# Substitutions in a minibinder directed at ribosomal protein eL31

The target was large ribosomal subunit protein eL31.

Target sequence: MSASDFEERVVTIPLRDARAEPNHKRADKAMILIREHLAKHFSVDEDAVRLDPSINEAAWARGRANTPSKIRVRAARFEEEGEAIVEAETAE

Starting minibinder: SRELAYKAIERNTRKYFPGKYERVKEYAKEARKKKMSVDEFEEFLLEKFRGDAFMQFFLRIAFRLIRKALARMAAAAKGGGLKHN

This is the structural model for those sequences.
């Protein structure tokens, strides 16, 4: 069993809660939701989640007010210097 | 330090991406024969797995971690060197 099997680690993250924010804050909220979701999914602290710039680019692709309803990311858990980290990038 | 990178990639692939392990092992054999540097080996593997987004993702991360480990070992091996590294 491997939680880090890259071939099976596309995570779909719902972003609908970001729409509750004022237009100018939606992309920032989306990034918070992504980090929270991945931290929960992989059982790590949020500060151990490393988001590739491609994710931020995807969240902002239509402007800060037009956050997508969901985002698909490739993510995996690694060990760095004895500590768990999660790396993620857009799967789009 | 080349050999450490070859071994680390093989080990990490076996652990994290076992479906690619045999191919990576073959490519590492070629890299050893040609005495590829760490940078050359990464580029070689990225080319061999072109079009495989998951493998590309894995390789970028694995080599970053390997380079950090090699830098740490190099600093430790110098012992009495008091450079900021």
């Amino acid at each position: 069993m491997s939680a880090s099997d890259f071939e099976e680690r596309v995570v779909t993250i719902p972003l609908r809660d970001a729409r509750a924010e004022p237009n100018h804050k939606r992309a920032d909220k989306a990034m918070i939701l992504i980090r929270e979701h991945l931290a929960k999914h992989f059982s790590v602290d949020e500060d151990a989640v490393r988001l590739d710039p491609s994710i931020n680019e995807a969240a902002w692709a239509r402007g800060r007010a037009n956050t997508p309803s969901k985002i698909r990311v490739r993510a995996a858990r690694f060990e760095e210097e004895g500590e768990a980290i999660v790396e993620a990038e857009t799967a789009e | 330090s080349r050999e450490l990178a070859y071994k680390a990639i093989e080990r990490n692939t076996r652990k994290y991406f076992p479906g690619k392990y045999e191919r990576v092992k073959e490519y590492a054999k070629e890299a050893r024969k040609k005495k590829m540097s760490v940078d050359e080996f990464e580029e070689f593997l990225l080319e061999k797995f072109r079009g495989d987004a998951f493998m590309q993702f894995f390789l970028r991360i694995a080599f970053r971690l390997i380079r950090k480990a090699l830098a740490r070992m190099a600093a430790a091996a110098k012992g009495g060197g008091l450079k900021h590294n």

All structures and effects described here were computed, and none was confirmed by experiment.

## Helix 1, the loops and adjoining helix 4 positions

The first variant, p.Arg11Glu/p.Phe17Lys, had much stronger predicted binding than the starting design. In a binder loop, Phe17 had rested against target Phe6, whereas Lys17 formed a salt bridge with target Glu8. Position 11, in helix 1, had no stable partner before or after. The binder also shifted: its Tyr16 left target Phe78 and Glu79 for Asp5, and its Ile61 reached target Phe6. The new charge pair plausibly helped, although neither substitution was tested alone. This variant became the template.

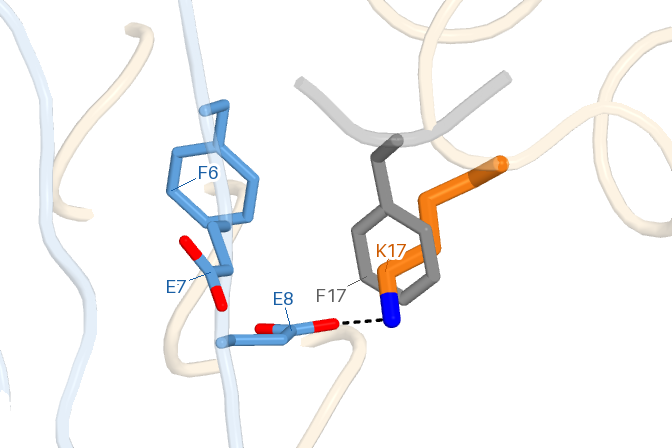
The p.Phe17Lys site, with the old side chain in gray, the new one in orange, and target Phe6, Glu7 and Glu8 in blue. In every panel, a dashed line is a polar contact in that particular model; the text follows the consensus of the predictions, so the two can differ.

Predicted binding was essentially unchanged by p.Lys35Gly/p.Met73Glu. Neither loop position 35 nor helix 4 position 73 engaged the target consistently in either form, which probably explains their tolerance. The template was retained.

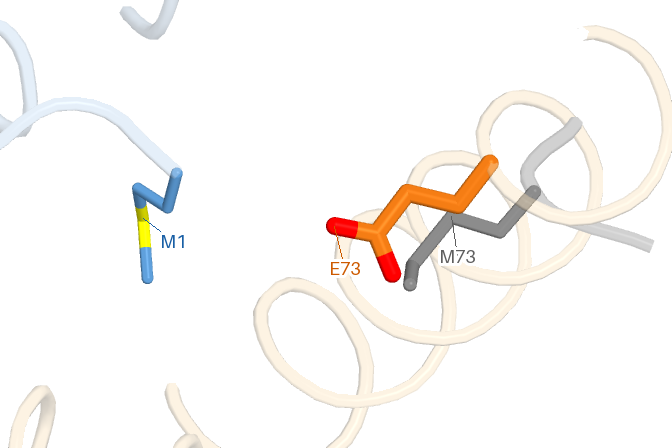
The p.Met73Glu substitution, shown with target Met1.

The p.Tyr16Phe/p.Ala62Met variant was expected to enhance affinity. In helix 1, Phe16 replaced the tyrosine's hydrogen bond to the target Ala3 backbone with a packing contact and stayed against Asp5 and Phe6. In helix 4, Met62 reached target Ala3 and Phe6, where alanine had made no lasting contact. Binder Lys15 gained a hydrogen bond to the Ala3 backbone, and binder Arg64 a salt bridge to target Glu80. Fuller nonpolar enclosure of the target's N-terminal segment may explain the gain. Both substitutions entered the template.

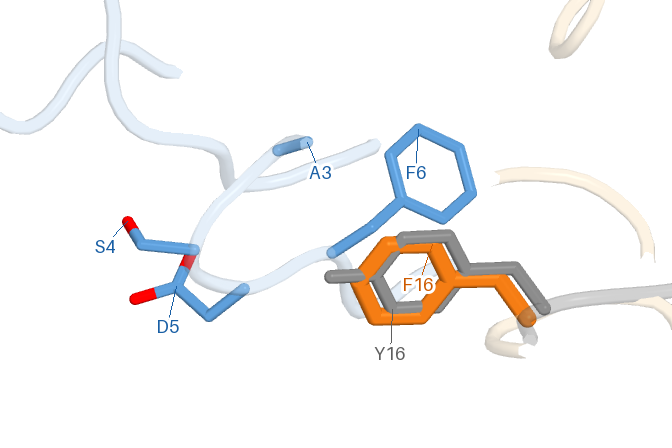
The p.Tyr16Phe substitution with target Ala3, Ser4, Asp5 and Phe6.

## Helix 4 against the target strands and acidic residues

With p.Phe57Arg/p.Arg72Pro, predicted binding was far weaker. Binder Phe57 had lain across target Arg74, Ala75, Ala76, Glu87 and Glu89. Arginine traded that packing for salt bridges to Asp52, Glu87 and Glu89, while binder Arg60 lost its own bridge to Glu89. Pro72 gave up a marginal contact with target Glu81. Lost packing, proline's tendency to disrupt helices, or both could have been responsible, and neither substitution was kept.

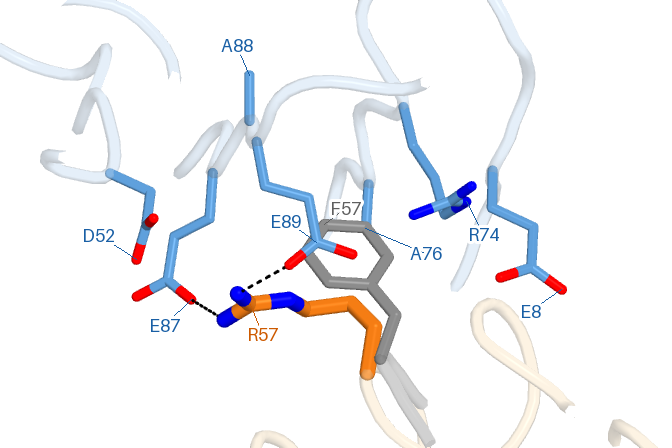
The p.Phe57Arg substitution amid target residues including Asp52, Arg74, Glu87 and Glu89.

The p.Glu11Asp/p.Lys68Met variant left expected affinity about the same and was not adopted. Binder position 11 only grazed target Ser2 with either acid. Met68 lay against target Glu80 and Glu81, losing the lysine's salt bridge to Glu80 but also removing a positive charge near target Arg50. These effects may have offset each other.

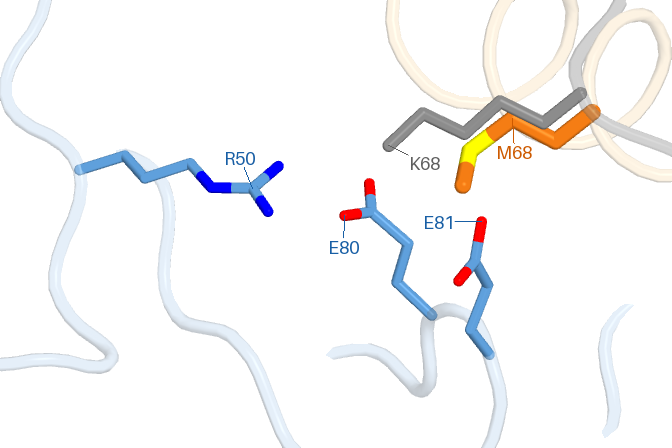
The p.Lys68Met substitution with target Arg50, Glu80 and Glu81.

A large reduction in affinity was predicted for p.Phe57Val/p.Lys68Tyr. Of the target patch covered by Phe57, the short, branched valine retained only Arg74, which binder Ala53 now also touched. Tyr68 remained against target Glu80, with a hydrogen bond replacing the salt bridge. Since the preceding variant had tolerated loss of that bridge, poorer coverage at position 57 was the likelier cause, though this was not isolated. The template stayed as it was.

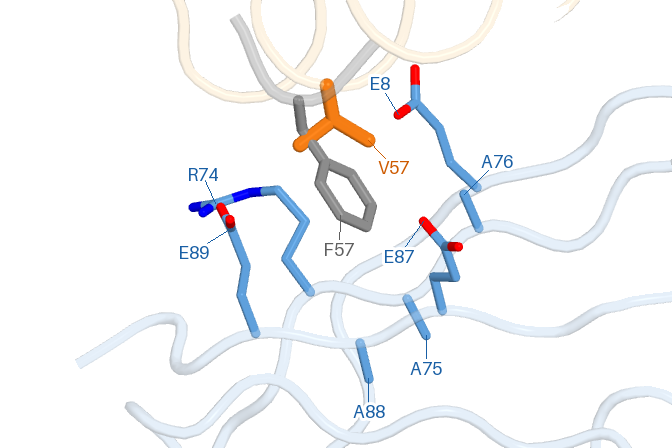
The p.Phe57Val substitution with target residues including Arg74 to Ala76 and Glu87 to Glu89.

On its own, p.Arg64Leu weakened predicted binding and was set aside. Binder Arg64 had formed salt bridges with target Glu80 and Glu87, whereas leucine merely brushed Glu87. Attraction to these acids apparently outweighed any repulsion from nearby target Arg50.

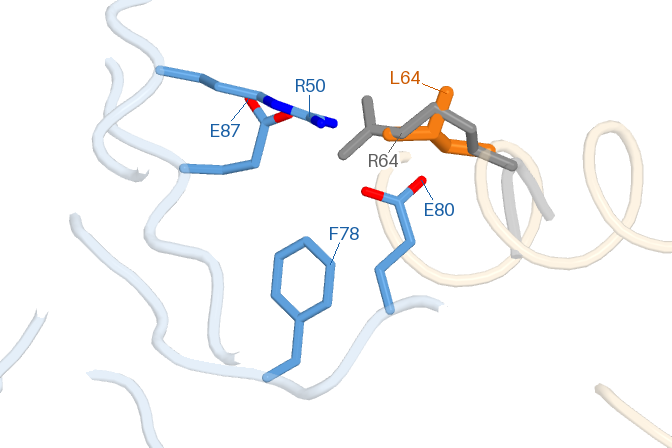
The p.Arg64Leu substitution with target Arg50, Phe78, Glu80 and Glu87.

Predicted binding was stronger with p.Phe57Met. Methionine preserved the phenylalanine's contacts with target Arg74, Ala75, Ala76, Glu87 and Glu89 and extended them to Ala88. Binder Ala53 settled against target Arg74, while binder Arg64 lost its bridge to Glu80. A long, flexible, nonpolar chain may follow this strand surface more closely than a rigid ring, while supplying reach that valine lacks. Met57 joined the template.

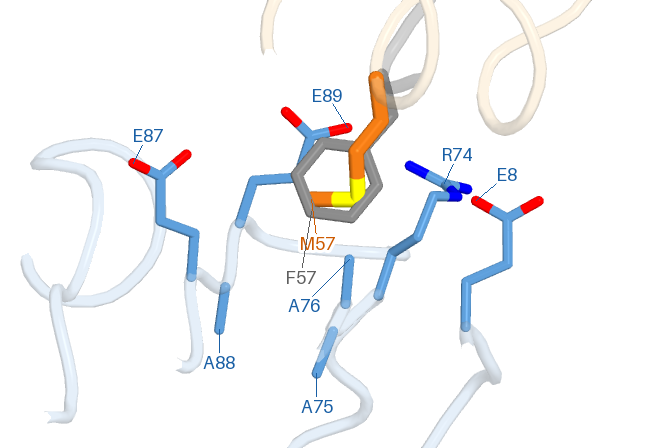
The p.Phe57Met substitution with target residues including Arg74, Ala76, Ala88 and Glu89.

## The middle of helix 4 and its flanks

The p.Phe58Leu/p.Ile61Val variant was expected to reduce affinity sharply. In the template, binder Phe58 contacted target Phe6, and Ile61 touched both Phe6 and Phe78. The smaller replacements may have left this aromatic patch underfilled despite remaining hydrophobic. The complex could not be modelled reliably, so their contacts were unknown, and the variant was discarded.

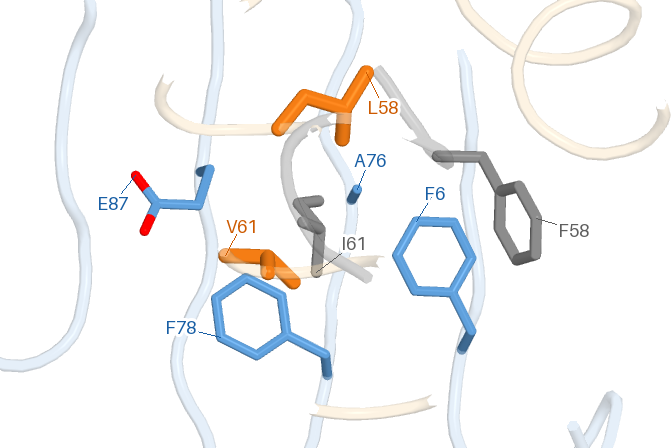
The p.Phe58Leu/p.Ile61Val substitutions with target Phe6, Ala76, Phe78 and Glu87.

For p.Glu11Leu/p.Met57Gln, predicted binding was much weaker. The binder adopted a different orientation. Its position 11, previously at the fringe of target Met1 and Ser2, now met Glu79, and Gln57 lay away from the strand patch, just within reach of target Glu7. Glutamine resembles methionine in length, so its polarity may have been unsuitable, but a new hydrophobic residue on helix 1 could also have favored the rearrangement. Neither substitution was carried forward.

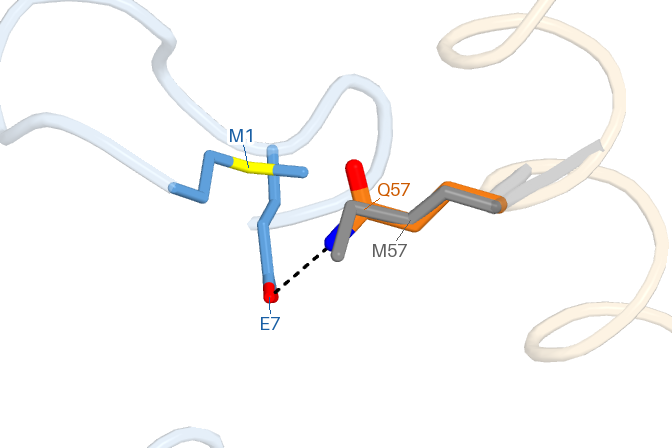
The p.Met57Gln substitution with target Met1 and Glu7, the old binder being superposed on the new pose.

The single substitution p.Arg64Asp greatly reduced expected affinity and was rejected. No dependable binding geometry emerged. Binder Arg64 had paired with target Glu87, and a short acidic side chain would both forfeit that bridge and face like charges. This could explain why aspartate fared worse than neutral leucine had in the earlier template.

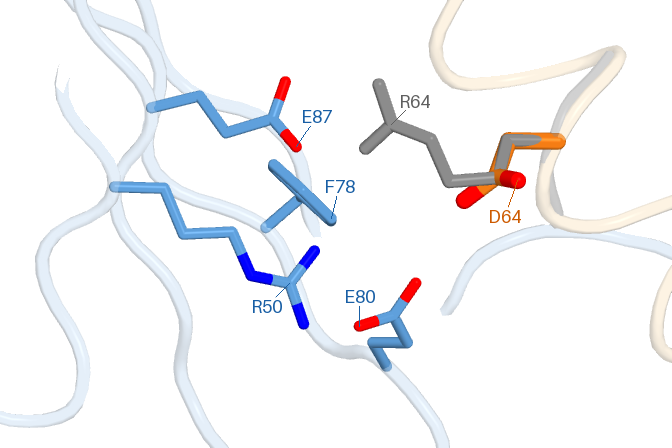
The p.Arg64Asp variant overlaid on the template's pose, with target Arg50, Phe78, Glu80 and Glu87.

Far weaker binding was predicted for p.Ile61Glu/p.Lys68Thr, which could not be placed on the target with confidence. Glu61 put a charge where isoleucine had met target Phe6 and Phe78, and Thr68 removed the lysine that had paired with target Glu80 and Glu81. Burying a carboxylate between aromatic rings is generally costly, but the two effects were not separated. The template was unchanged.

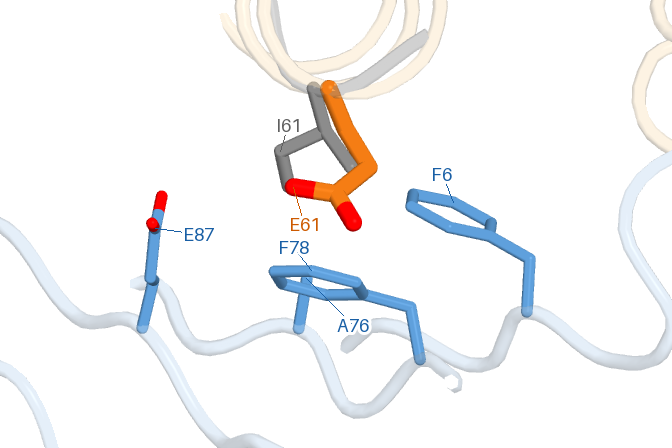
The p.Ile61Glu substitution overlaid on the template's pose, with target Phe6, Ala76, Phe78 and Glu87.

Tested alone, p.Phe58Val made predicted binding much weaker and was not retained. Binder Phe58 had leaned on target Phe6, and with valine the binder's placement became uncertain. Together with the leucine-containing variant, this suggested that the site needs the bulk or flat face of an aromatic ring.

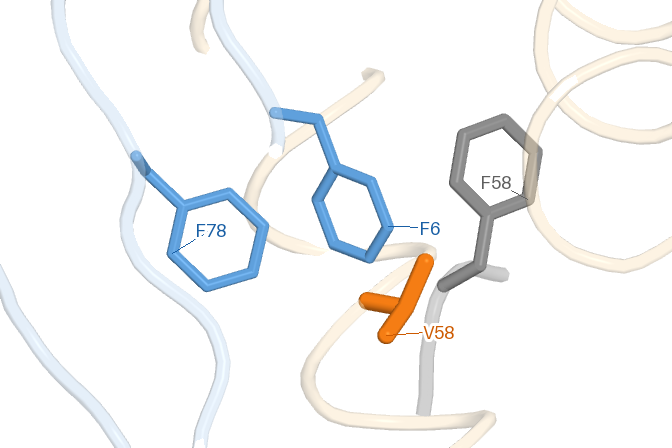
The p.Phe58Val substitution with target Phe6 and Phe78.

The p.Ala53Ile variant was expected to reduce affinity markedly and was also dropped. Both alanine and isoleucine contacted target Arg74, and binder Arg64 even regained its bridge to target Glu80, so the contacts did not explain the loss. Crowding or isoleucine's lower helix propensity remained possibilities.

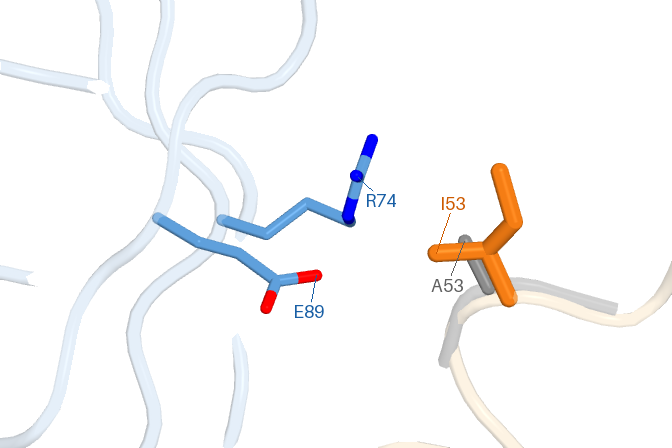
The p.Ala53Ile substitution with target Arg74 and Glu89.

## Around the target's N terminus

With p.Phe16Thr/p.Arg64Asp, predicted binding was far weaker than the template's. Binder Thr16 kept the contact with target Phe6 but no longer covered Ala3 or Asp5, and Asp64 found no stable partner in place of target Glu87. Helix 1 loosened elsewhere too: binder Ala8 left target Met1, and Asn12 and Lys15 lost hydrogen bonds to target Ser2 and the Ala3 backbone, respectively. Because p.Arg64Asp was already highly damaging alone, the cost of Thr16 could not be judged. The pair was not adopted.

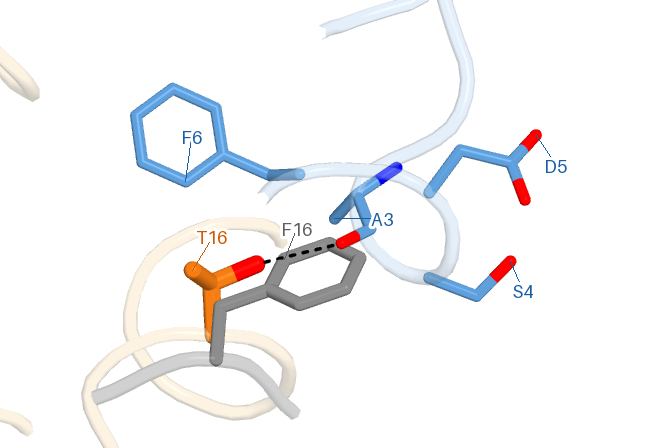
The p.Phe16Thr substitution with target Ala3, Ser4, Asp5 and Phe6.

No appreciable change in affinity was predicted for p.Ile66Met. Either side chain at this helix 4 position made only glancing contact with target Met1, consistent with a peripheral role. The template kept Ile66.

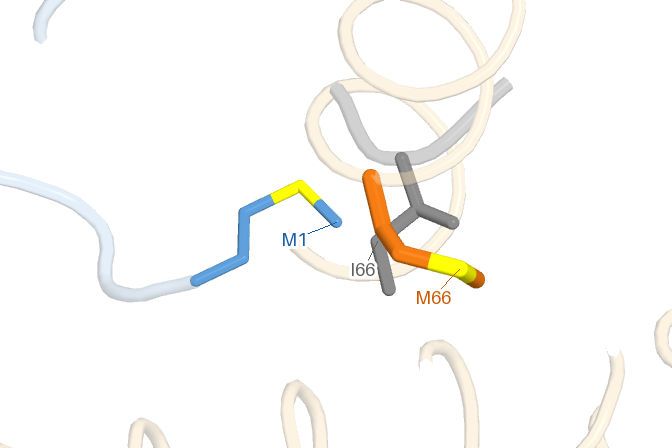
The p.Ile66Met substitution with target Met1.

## The interface as a whole

The best design overall was p.Arg11Glu/p.Tyr16Phe/p.Phe17Lys/p.Phe57Met/p.Ala62Met. Its predicted binding was much stronger than that of the starting design, and its interface was modelled with confidence.

Final minibinder: SRELAYKAIEENTRKFKPGKYERVKEYAKEARKKKMSVDEFEEFLLEKFRGDAFMQMFLRIMFRLIRKALARMAAAAKGGGLKHN

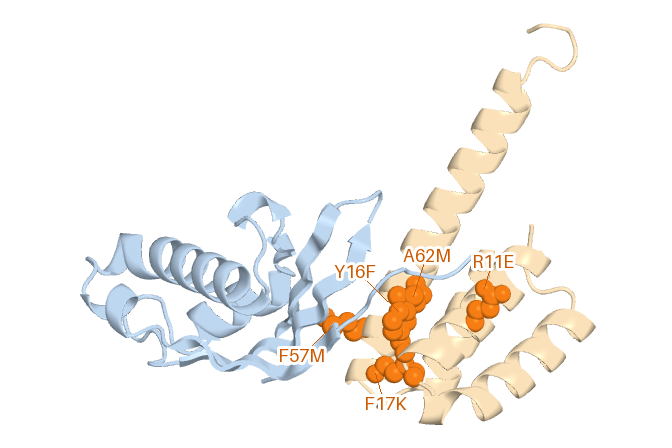
The final complex, with the target in pale blue, the binder in pale orange, and side chains that differ from the start as orange spheres.

The predictions favored a binder that surrounds target Phe6 with sizeable nonpolar side chains: Phe16, Phe58, Ile61 and Met62, with Ile61 and Leu65 also covering target Phe78. Binder Phe54 lay across target Glu8 to Val10 and Arg74. Nearby, position 57 was best served by a long, flexible, nonpolar methionine spanning the target strands, and position 53 by a small alanine.

Around this core, the predictions favored positive charges facing the target's acids, most clearly binder Arg64 at target Glu87 and probably Lys17 at Glu8. Binder Asn12 and Lys15 supplied hydrogen bonds to the target's N-terminal segment. The charge at binder position 68 appeared dispensable, and positions 35, 66 and 73 tolerated the substitutions tried.

The clearest changes to avoid in the binder were a small residue at 58, a bulky branched residue at 53, and a neutral or, especially, acidic residue at 64. Paired substitutions also argued, less directly, against short or polar side chains at 57, smaller or charged ones at 61, and proline within helix 4.